The binder covers a mostly helical surface on a bacterial TerB family tellurite resistance protein, where hydrophobic patches lie among acidic and polar side chains beside a short loop. The binder is a nanobody, and both chains are numbered sequentially, without an antibody numbering scheme. All structures and binding outcomes here are computed predictions, not measurements.

Target: MNPLSNPLEGFSAEFYLATLSEVAHSDGLHPIEEELLRQQATSFGVNFDELPQVPHDLSQIPWATRVLVYRDALMLAYADHDVLSPQEVEYLGQLVNRMQLPDNVVSEIGTWVISYEKLLDGMMSLLEEPT

Starting nanobody: EVQLVESGGGLVQTGGSLRLSCTASGSINGSIGAGWYRQVPGTQYELVAGIIFGSVTIYEDSVKGRFTISRDNAKNTLYLQMNSLKPEDTGMYYCAGWVNEEDRLSWGQGTQVTVSS

The predicted pose of the binder on its target:
Amino acid sequence: MNPLSNPLEGFSAEFYLATLSEVAHSDGLHPIEEELLRQQATSFGVNFDELPQVPHDLSQIPWATRVLVYRDALMLAYADHDVLSPQEVEYLGQLVNRMQLPDNVVSEIGTWVISYEKLLDGMMSLLEEPT
Amino acid sequence: EVQLVESGGGLVQTGGSLRLSCTASGSINGSIGAGWYRQVPGTQYELVAGIIFGSVTIYEDSVKGRFTISRDNAKNTLYLQMNSLKPEDTGMYYCAGWVNEEDRLSWGQGTQVTVSS
Repeated sequence: MNPLSNPLEGFSAEFYLATLSEVAHSDGLHPIEEELLRQQATSFGVNFDELPQVPHDLSQIPWATRVLVYRDALMLAYADHDVLSPQEVEYLGQLVNRMQLPDNVVSEIGTWVISYEKLLDGMMSLLEEPT
Repeated sequence: EVQLVESGGGLVQTGGSLRLSCTASGSINGSIGAGWYRQVPGTQYELVAGIIFGSVTIYEDSVKGRFTISRDNAKNTLYLQMNSLKPEDTGMYYCAGWVNEEDRLSWGQGTQVTVSS
């Protein structure tokens, strides 16, 4: 763990949560997603019901923060199934443009998320008691 | 405005094959995504196959092992090879791809695939 990898450095907890909330609402808010985001808001001391609008131009926040915010937005959009809806693809593409993330970095983050989800699925299978 | 034109649909018997093509008038950004969607009558669009994150292929579970998506960047063309077709594969198939310059997903007009018993 690297404590200097705080995804909120240079990007407020409110803007981070607002971004993830926009992803969750892009094709309908799932109750489990909303509960997770509300728990994060409580942890950060943020009022989830008064989240600000995310600024359009995100190219000036620190590089590491842009990478981690995109990763988490992608993880939220992808985690419910192996398939991205058209609404999610549009939102994620617009987010990449607002952050000015290079194509190769976007591809590397996506590959990482897929690999992480596969590893997580493997562990979850081990946690299920055999019948 | 980038235009996508599908072709290759038609009527085929169960077990048959079709190859769909989608030609774009400009570049489609593969790092975000491009792919094929289908609409079965009375339902929403479902992703059939996609190329995301530059080169990663993804498939709906029901088509894995039977369909193959590929792309020819020199021709701005996306392909869907459909093998071992089943009546459940019947539907209107749409090509879609992210276009950076337009800040939106661009869609074709669709091509009909009909699989008879």

Each trial mutates the working design, the best nanobody so far.

## Trial 1

Q: Binder Ser31 in CDR1 hydrogen-bonds to target Asp103 and touches Val106. The binder's own Asp103, in CDR3, hydrogen-bonds to target Gln94 and Asn97. Are S31Y and D103Y predicted to make the binder stickier?

A: No, it is predicted to be far less sticky. No reliable pose emerges, perhaps because the rings crowd the interface.

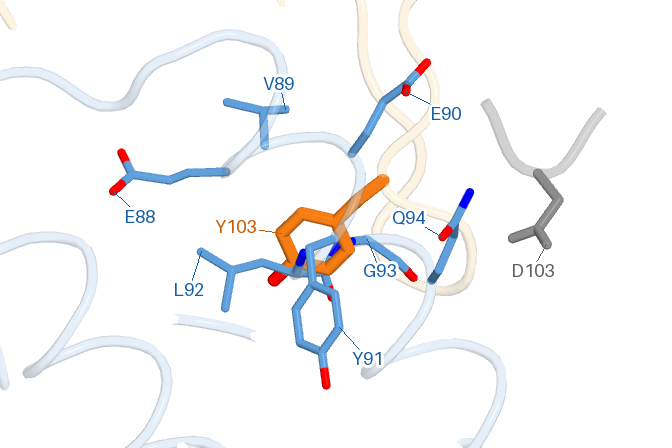
D103Y overlaid on the earlier pose near target Glu90 and Gln94, with the old side chain gray, the new one orange and target residues blue. Throughout, dashed lines are the polar contacts of just the one model drawn; the discussion ignores those that don't recur across predictions.

## Trial 2

Q: Binder Gly54 in CDR2 grazes target Ser107. What is the expected effect of G54S?

A: It is expected to enhance binding. Serine forms a hydrogen bond to target Ser107, which likely explains the gain. G54S joins the working design.

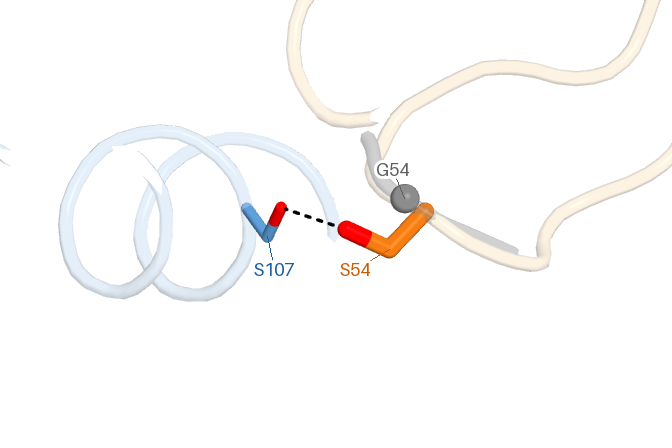
G54S beside target Ser107.

## Trial 3

Q: Binder Ser31 now rests against target Asp103 and Val106, while binder Asp103 bonds to target Gln94 and Asn97. Consider S31G with D103G. Does the pair raise, lower or preserve predicted binding?

A: It lowers predicted binding sharply. The placement becomes uncertain, possibly because glycines remove side-chain contacts and loosen both loops.

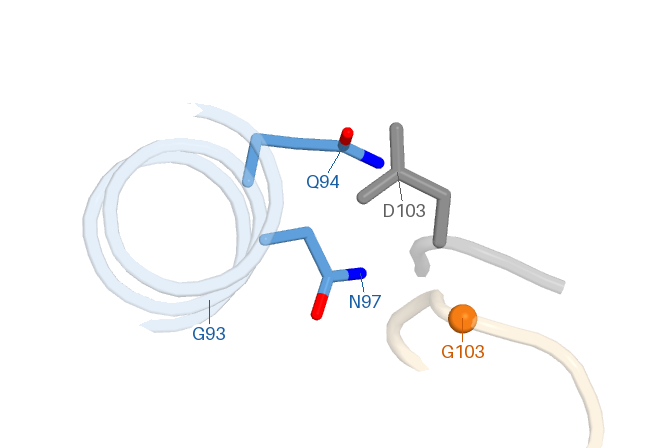
D103G near target Gly93, Gln94 and Asn97.

## Trial 4

Q: Starting from those same contacts, is weaker binding expected with S31Y and D103E?

A: Yes, much weaker binding is predicted, with no dependable pose. Keeping the negative charge is not enough in this pair, though either mutation could be responsible.

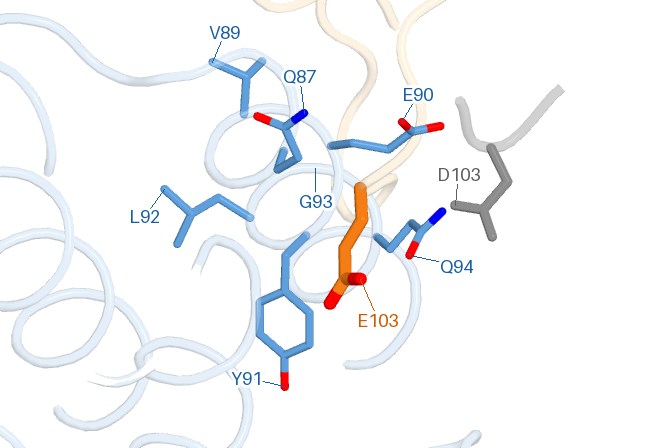
D103E overlaid on the earlier pose near target Glu90, Gly93 and Gln94.

## Trial 5

Q: Binder Phe53 in CDR2 lies against target Leu74, Ser107, Gly110 and Ile114; Leu105 in CDR3 meets target Pro86 and Val89. Briefly, what do F53L and L105F do to modelled binding?

A: They are predicted to impair it. Binder Phe105 adds target Glu90, but Leu53 trades target Ser107 for Val113, and CDR1 loses target Asp103 and Val106. These losses may outweigh gains elsewhere.

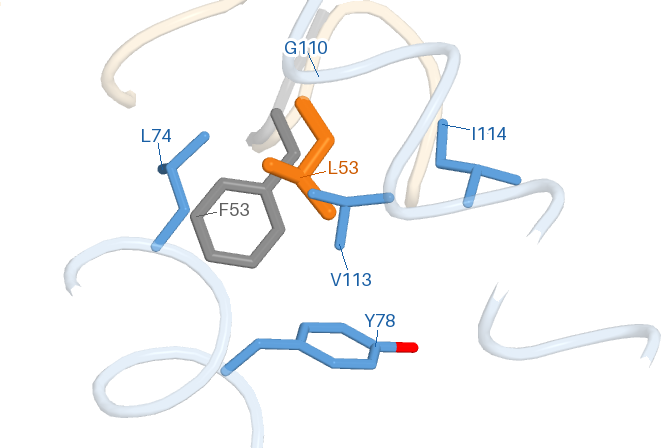
F53L near target Leu74, Val113 and Ile114, with the old binder overlaid on the new pose.

## Trial 6

Q: Binder Asp103 engages target Gln94 and Asn97, and binder Leu105 touches target Pro86 and Val89. Do D103E and L105P strengthen the predicted hold?

A: No, modelled binding gets far weaker, without a convincing pose. Proline restricts the backbone and may distort CDR3, but its effect is not isolated.

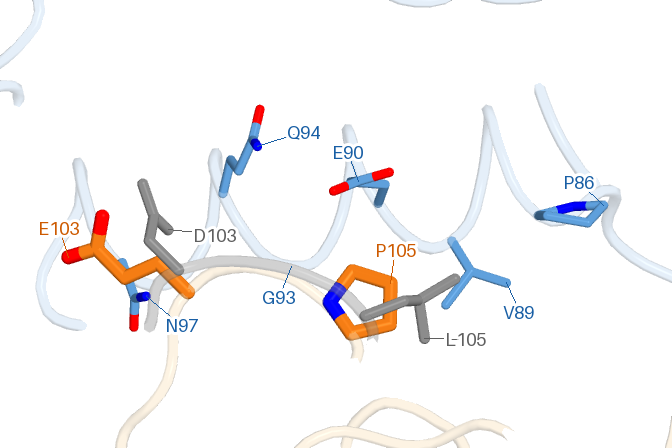
L105P and D103E near target Pro86, Glu90 and Gln94.

## Trial 7

Q: Binder Val56 in CDR2 touches target Ile114; Trp98 in CDR3 covers target Glu90, Gly93 and Gln94. Are V56R and W98Q expected to make the binder stickier?

A: No, it is computed to be far less sticky. The pose is unresolved, plausibly because flexible polar side chains replace hydrophobic packing.

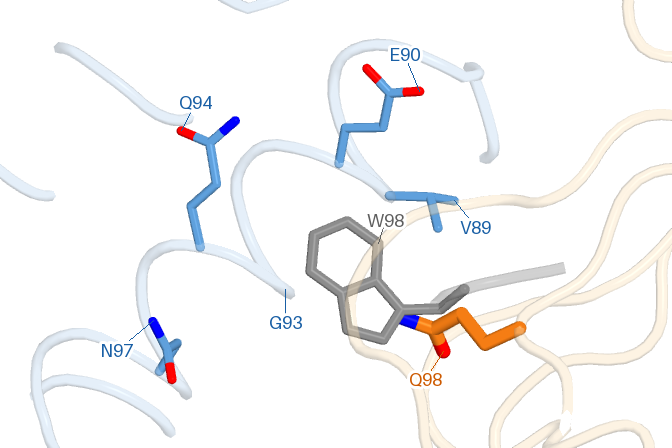
W98Q near target Glu90, Gly93 and Gln94.

## Trial 8

Q: Binder Tyr59 in CDR2 has no consistent target contact, and Arg104 in CDR3 only brushes target Glu90. What should be expected of Y59F with R104N?

A: They are expected to diminish binding greatly. No trustworthy pose remains, which such sparse contacts do not explain.

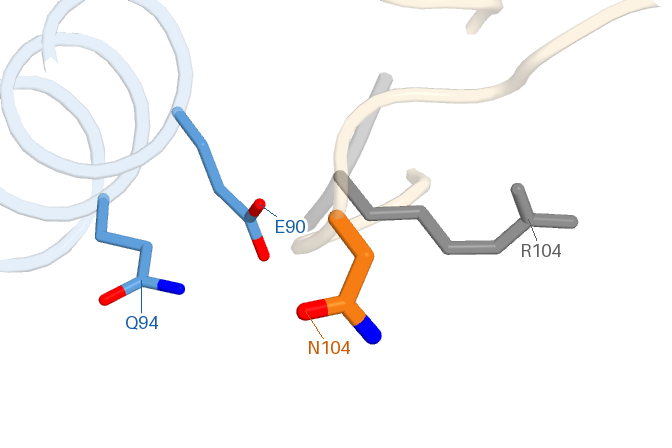
R104N near target Glu90 and Gln94.

## Trial 9

Q: Consider Y59F alone, at a position with no lasting target contact. Does it raise, lower or preserve computed binding?

A: It roughly preserves predicted binding and is not kept. Phenylalanine also stays off the target. This points to R104N, alone or in combination, as the previous trial's problem.

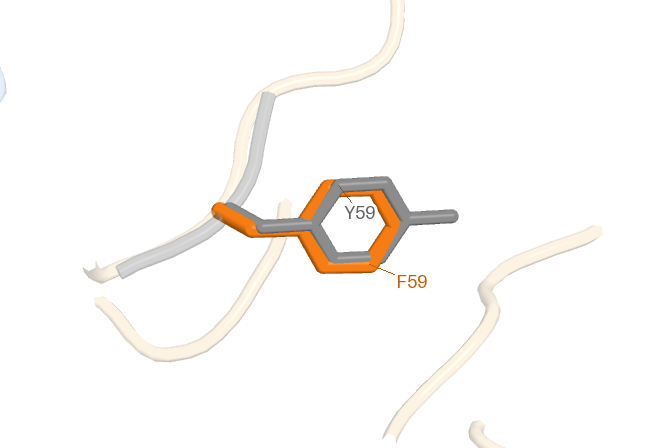
Y59F, with no target residue close enough to draw.

## Trial 10

Q: Binder Ile58 in CDR2 lacks a stable contact, while Trp98 covers target Glu90, Gly93 and Gln94. Is weaker binding expected with I58D and W98Y?

A: No, better binding is predicted. Binder Tyr98 still covers target Glu90 and Gly93 and hydrogen-bonds to Asn97 and the Gln94 backbone. Binder Asp58 only skims target Asp82 and Val83. A ring with a hydroxyl may suit this polar helix, though neither mutation is tested alone. Both are kept.

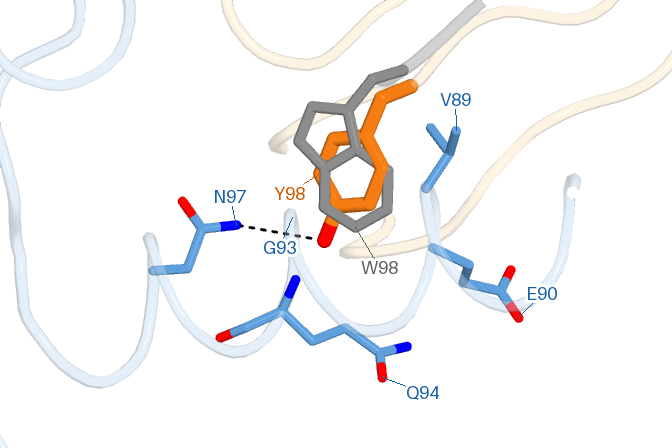
W98Y near target Glu90, Gly93, Gln94 and Asn97.

## Trial 11

Q: Binder Asn100 in CDR3 grazes target Asn97; binder Leu105 now touches target Pro86 and Glu90, bonding to the latter through its backbone. Briefly, how do N100T and L105Y affect modelled binding?

A: They are predicted to impair it. Binder Tyr105 adds target Val89, but Thr100 makes no stable contact, Tyr98 leaves target Glu90, and binder Asp103 loses its bond to target Asn97. CDR3 may sit less well.

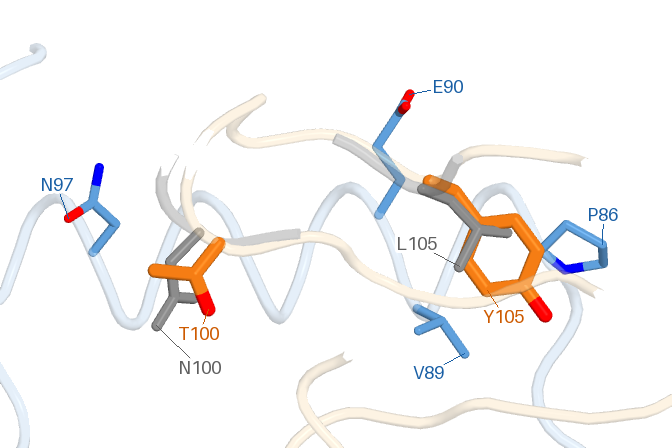
L105Y and N100T near target Pro86, Val89, Glu90 and Asn97.

## Trial 12

Q: Binder Ser54 hydrogen-bonds to target Ser107. Does S54I strengthen the predicted hold?

A: No, computed binding gets much weaker. Isoleucine scarcely contacts target Ser107; the missing hydroxyl and added bulk probably both count against it.

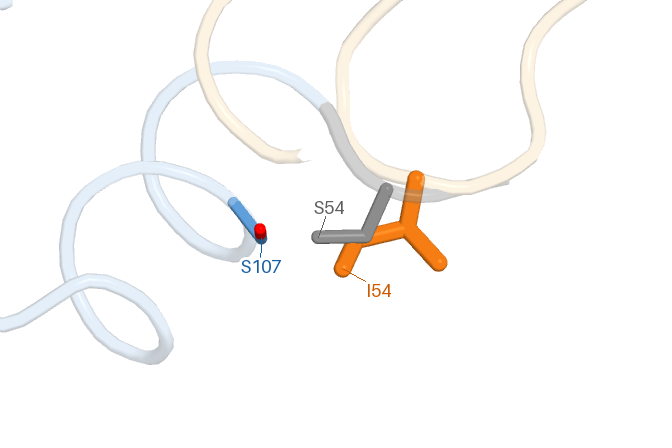
S54I beside target Ser107.

## Trial 13

Q: Binder Ser31 touches target Asp103 and Val106, and binder Leu105 meets target Pro86 and Glu90. Are S31A and L105F expected to make the binder stickier?

A: Yes, it is predicted to be stickier. Binder Ala31 retains only target Asp103, while Phe105 keeps leucine's contacts and adds target Val89. Binder Tyr98 shifts its bond from the backbone of target Gln94 to that of Gly93.

Broader hydrophobic packing may help, but L105F also appears in trial 5's losing pair, so neither mutation earns sole credit. Binder Asp103 again loses target Asn97, suggesting that bond is dispensable. Both mutations are kept.

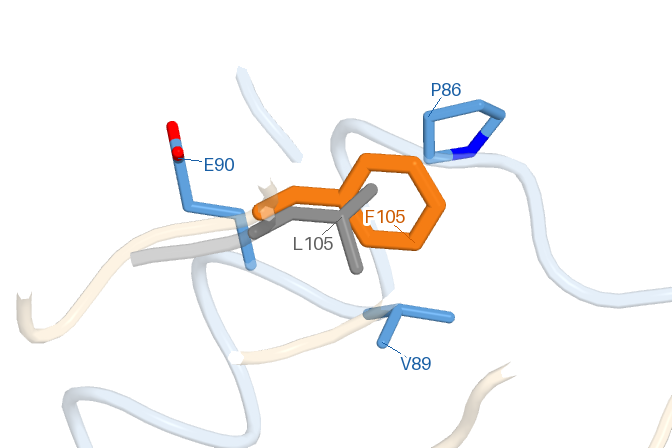
L105F near target Pro86, Val89 and Glu90.

## Trial 14

Q: Binder Ser54 bonds to target Ser107, and binder Arg104 now leans on target Glu90. What is the expected effect of S54G with R104N?

A: They are expected to diminish binding. Binder Asn104 still meets target Glu90, but target Ser107 loses its hydrogen bond to position 54 and its packing with binder Phe53, which likely contributes.

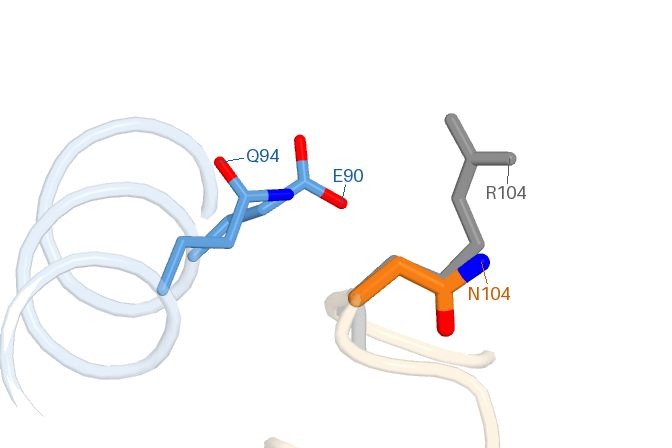
R104N near target Glu90 and Gln94.

## Trial 15

Q: Binder Phe53 covers target Leu74, Ser107, Gly110 and Ile114, and binder Arg104 touches target Glu90. Consider F53L with R104K. Does modelled binding rise, fall or hold?

A: Predicted binding falls steeply. Lysine retains target Glu90, but leucine loses target Leu74 and Ser107, and binder Ala31 and Val56 lose their contacts. Leucine may be too small for this patch, though R104K could contribute.

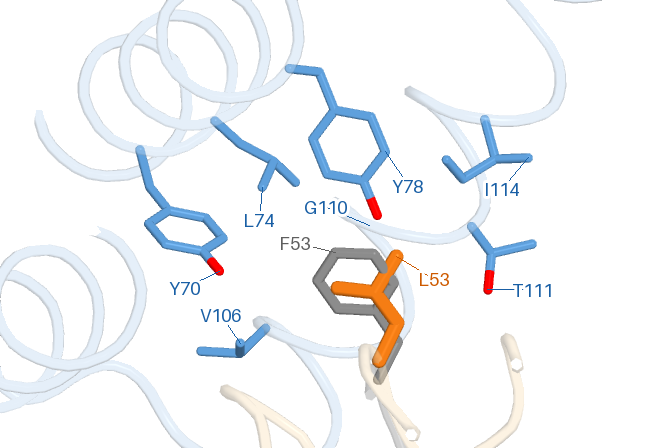
F53L near target Leu74, Gly110 and Ile114.

## Trial 16

Q: Binder Tyr98 and Phe105 together cover target Pro86, Val89, Glu90 and Gly93. Is weaker binding expected with Y98G and F105M?

A: Yes, far weaker binding is predicted. No clear pose survives, probably because removing both rings strips away much of CDR3's packing.

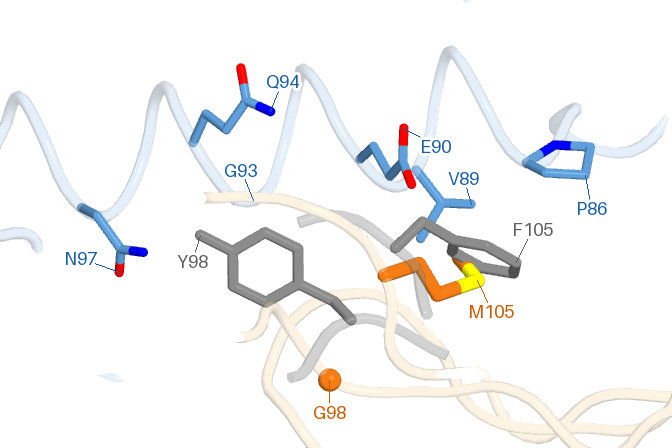
F105M and Y98G near target Pro86, Glu90 and Gly93.

## Trial 17

Q: Binder Val56 contacts target Ile114, and binder Asp58 brushes target Val83. Briefly, what do V56I and D58Y do to computed binding?

A: Essentially no effect is predicted. Binder Tyr58 settles against target Val83, while Ile56 leaves target Ile114 and grazes Thr111. Gain and loss may cancel, and neither mutation is kept.

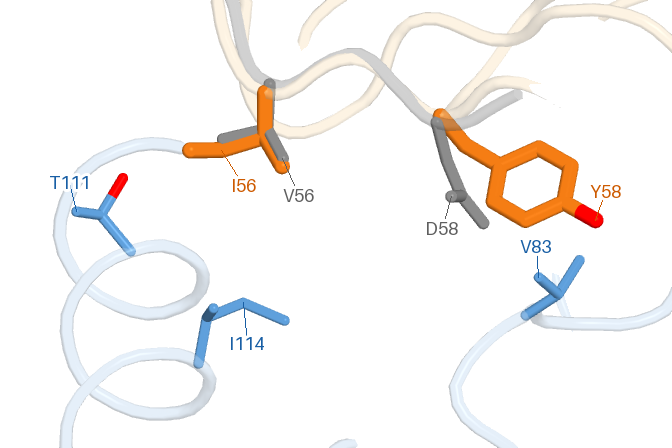
V56I and D58Y near target Val83, Thr111 and Ile114.

## Trial 18

Q: Binder Ser54 bonds to target Ser107, and binder Tyr98 to the backbone of target Gly93. Do S54G and Y98W strengthen the predicted hold?

A: No, modelled binding gets far weaker. Tryptophan covers target Glu90, Gly93 and Gln94, but both hydrogen bonds vanish and binder Arg104 leaves Glu90. These losses together probably explain the drop.

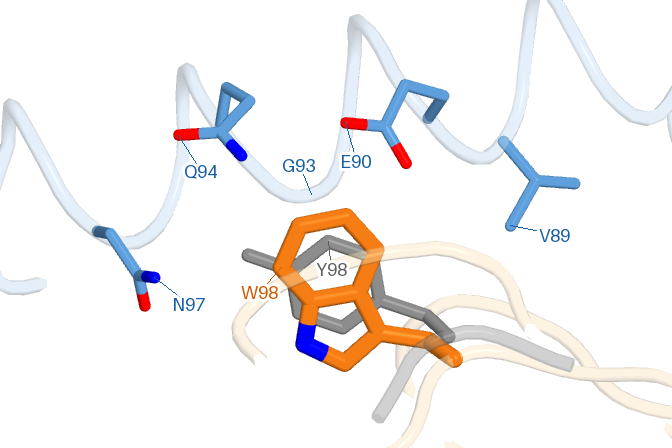
Y98W near target Glu90, Gly93 and Gln94.

## What this target wants

The best design carries S31A, G54S, I58D, W98Y and L105F. It has a confidently modelled interface and is predicted to bind far better than the starting nanobody.

Final nanobody: EVQLVESGGGLVQTGGSLRLSCTASGSINGAIGAGWYRQVPGTQYELVAGIIFSSVTDYEDSVKGRFTISRDNAKNTLYLQMNSLKPEDTGMYYCAGYVNEEDRFSWGQGTQVTVSS

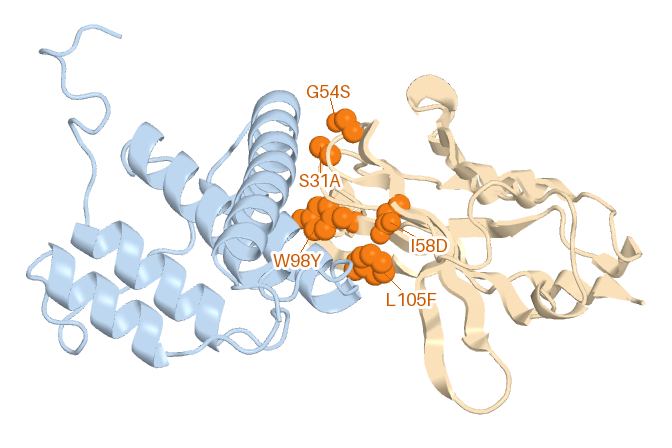
The final complex, with the target pale blue, the binder pale orange and the changed side chains as orange spheres.

In CDR2, the predictions favor aromatic Phe53 against target Leu74, Gly110 and Ile114, with small, polar Ser54 bonding to target Ser107, the only gain traced to a single mutation. In CDR3, they favor a hydrogen-bonding ring, Tyr98, over target Gly93 and a hydrophobic ring, Phe105, over target Pro86 and Val89. They also favor keeping binder position 31 small and retaining binder Asp103 and Arg104, while positions 58 and 59 appear more tolerant.

The predictions disfavor isoleucine or glycine at binder position 54. On the less direct evidence of paired mutations, they also argue against losing the rings at 53 or 98, placing tyrosine or glycine at 31 and 103, and putting proline at 105.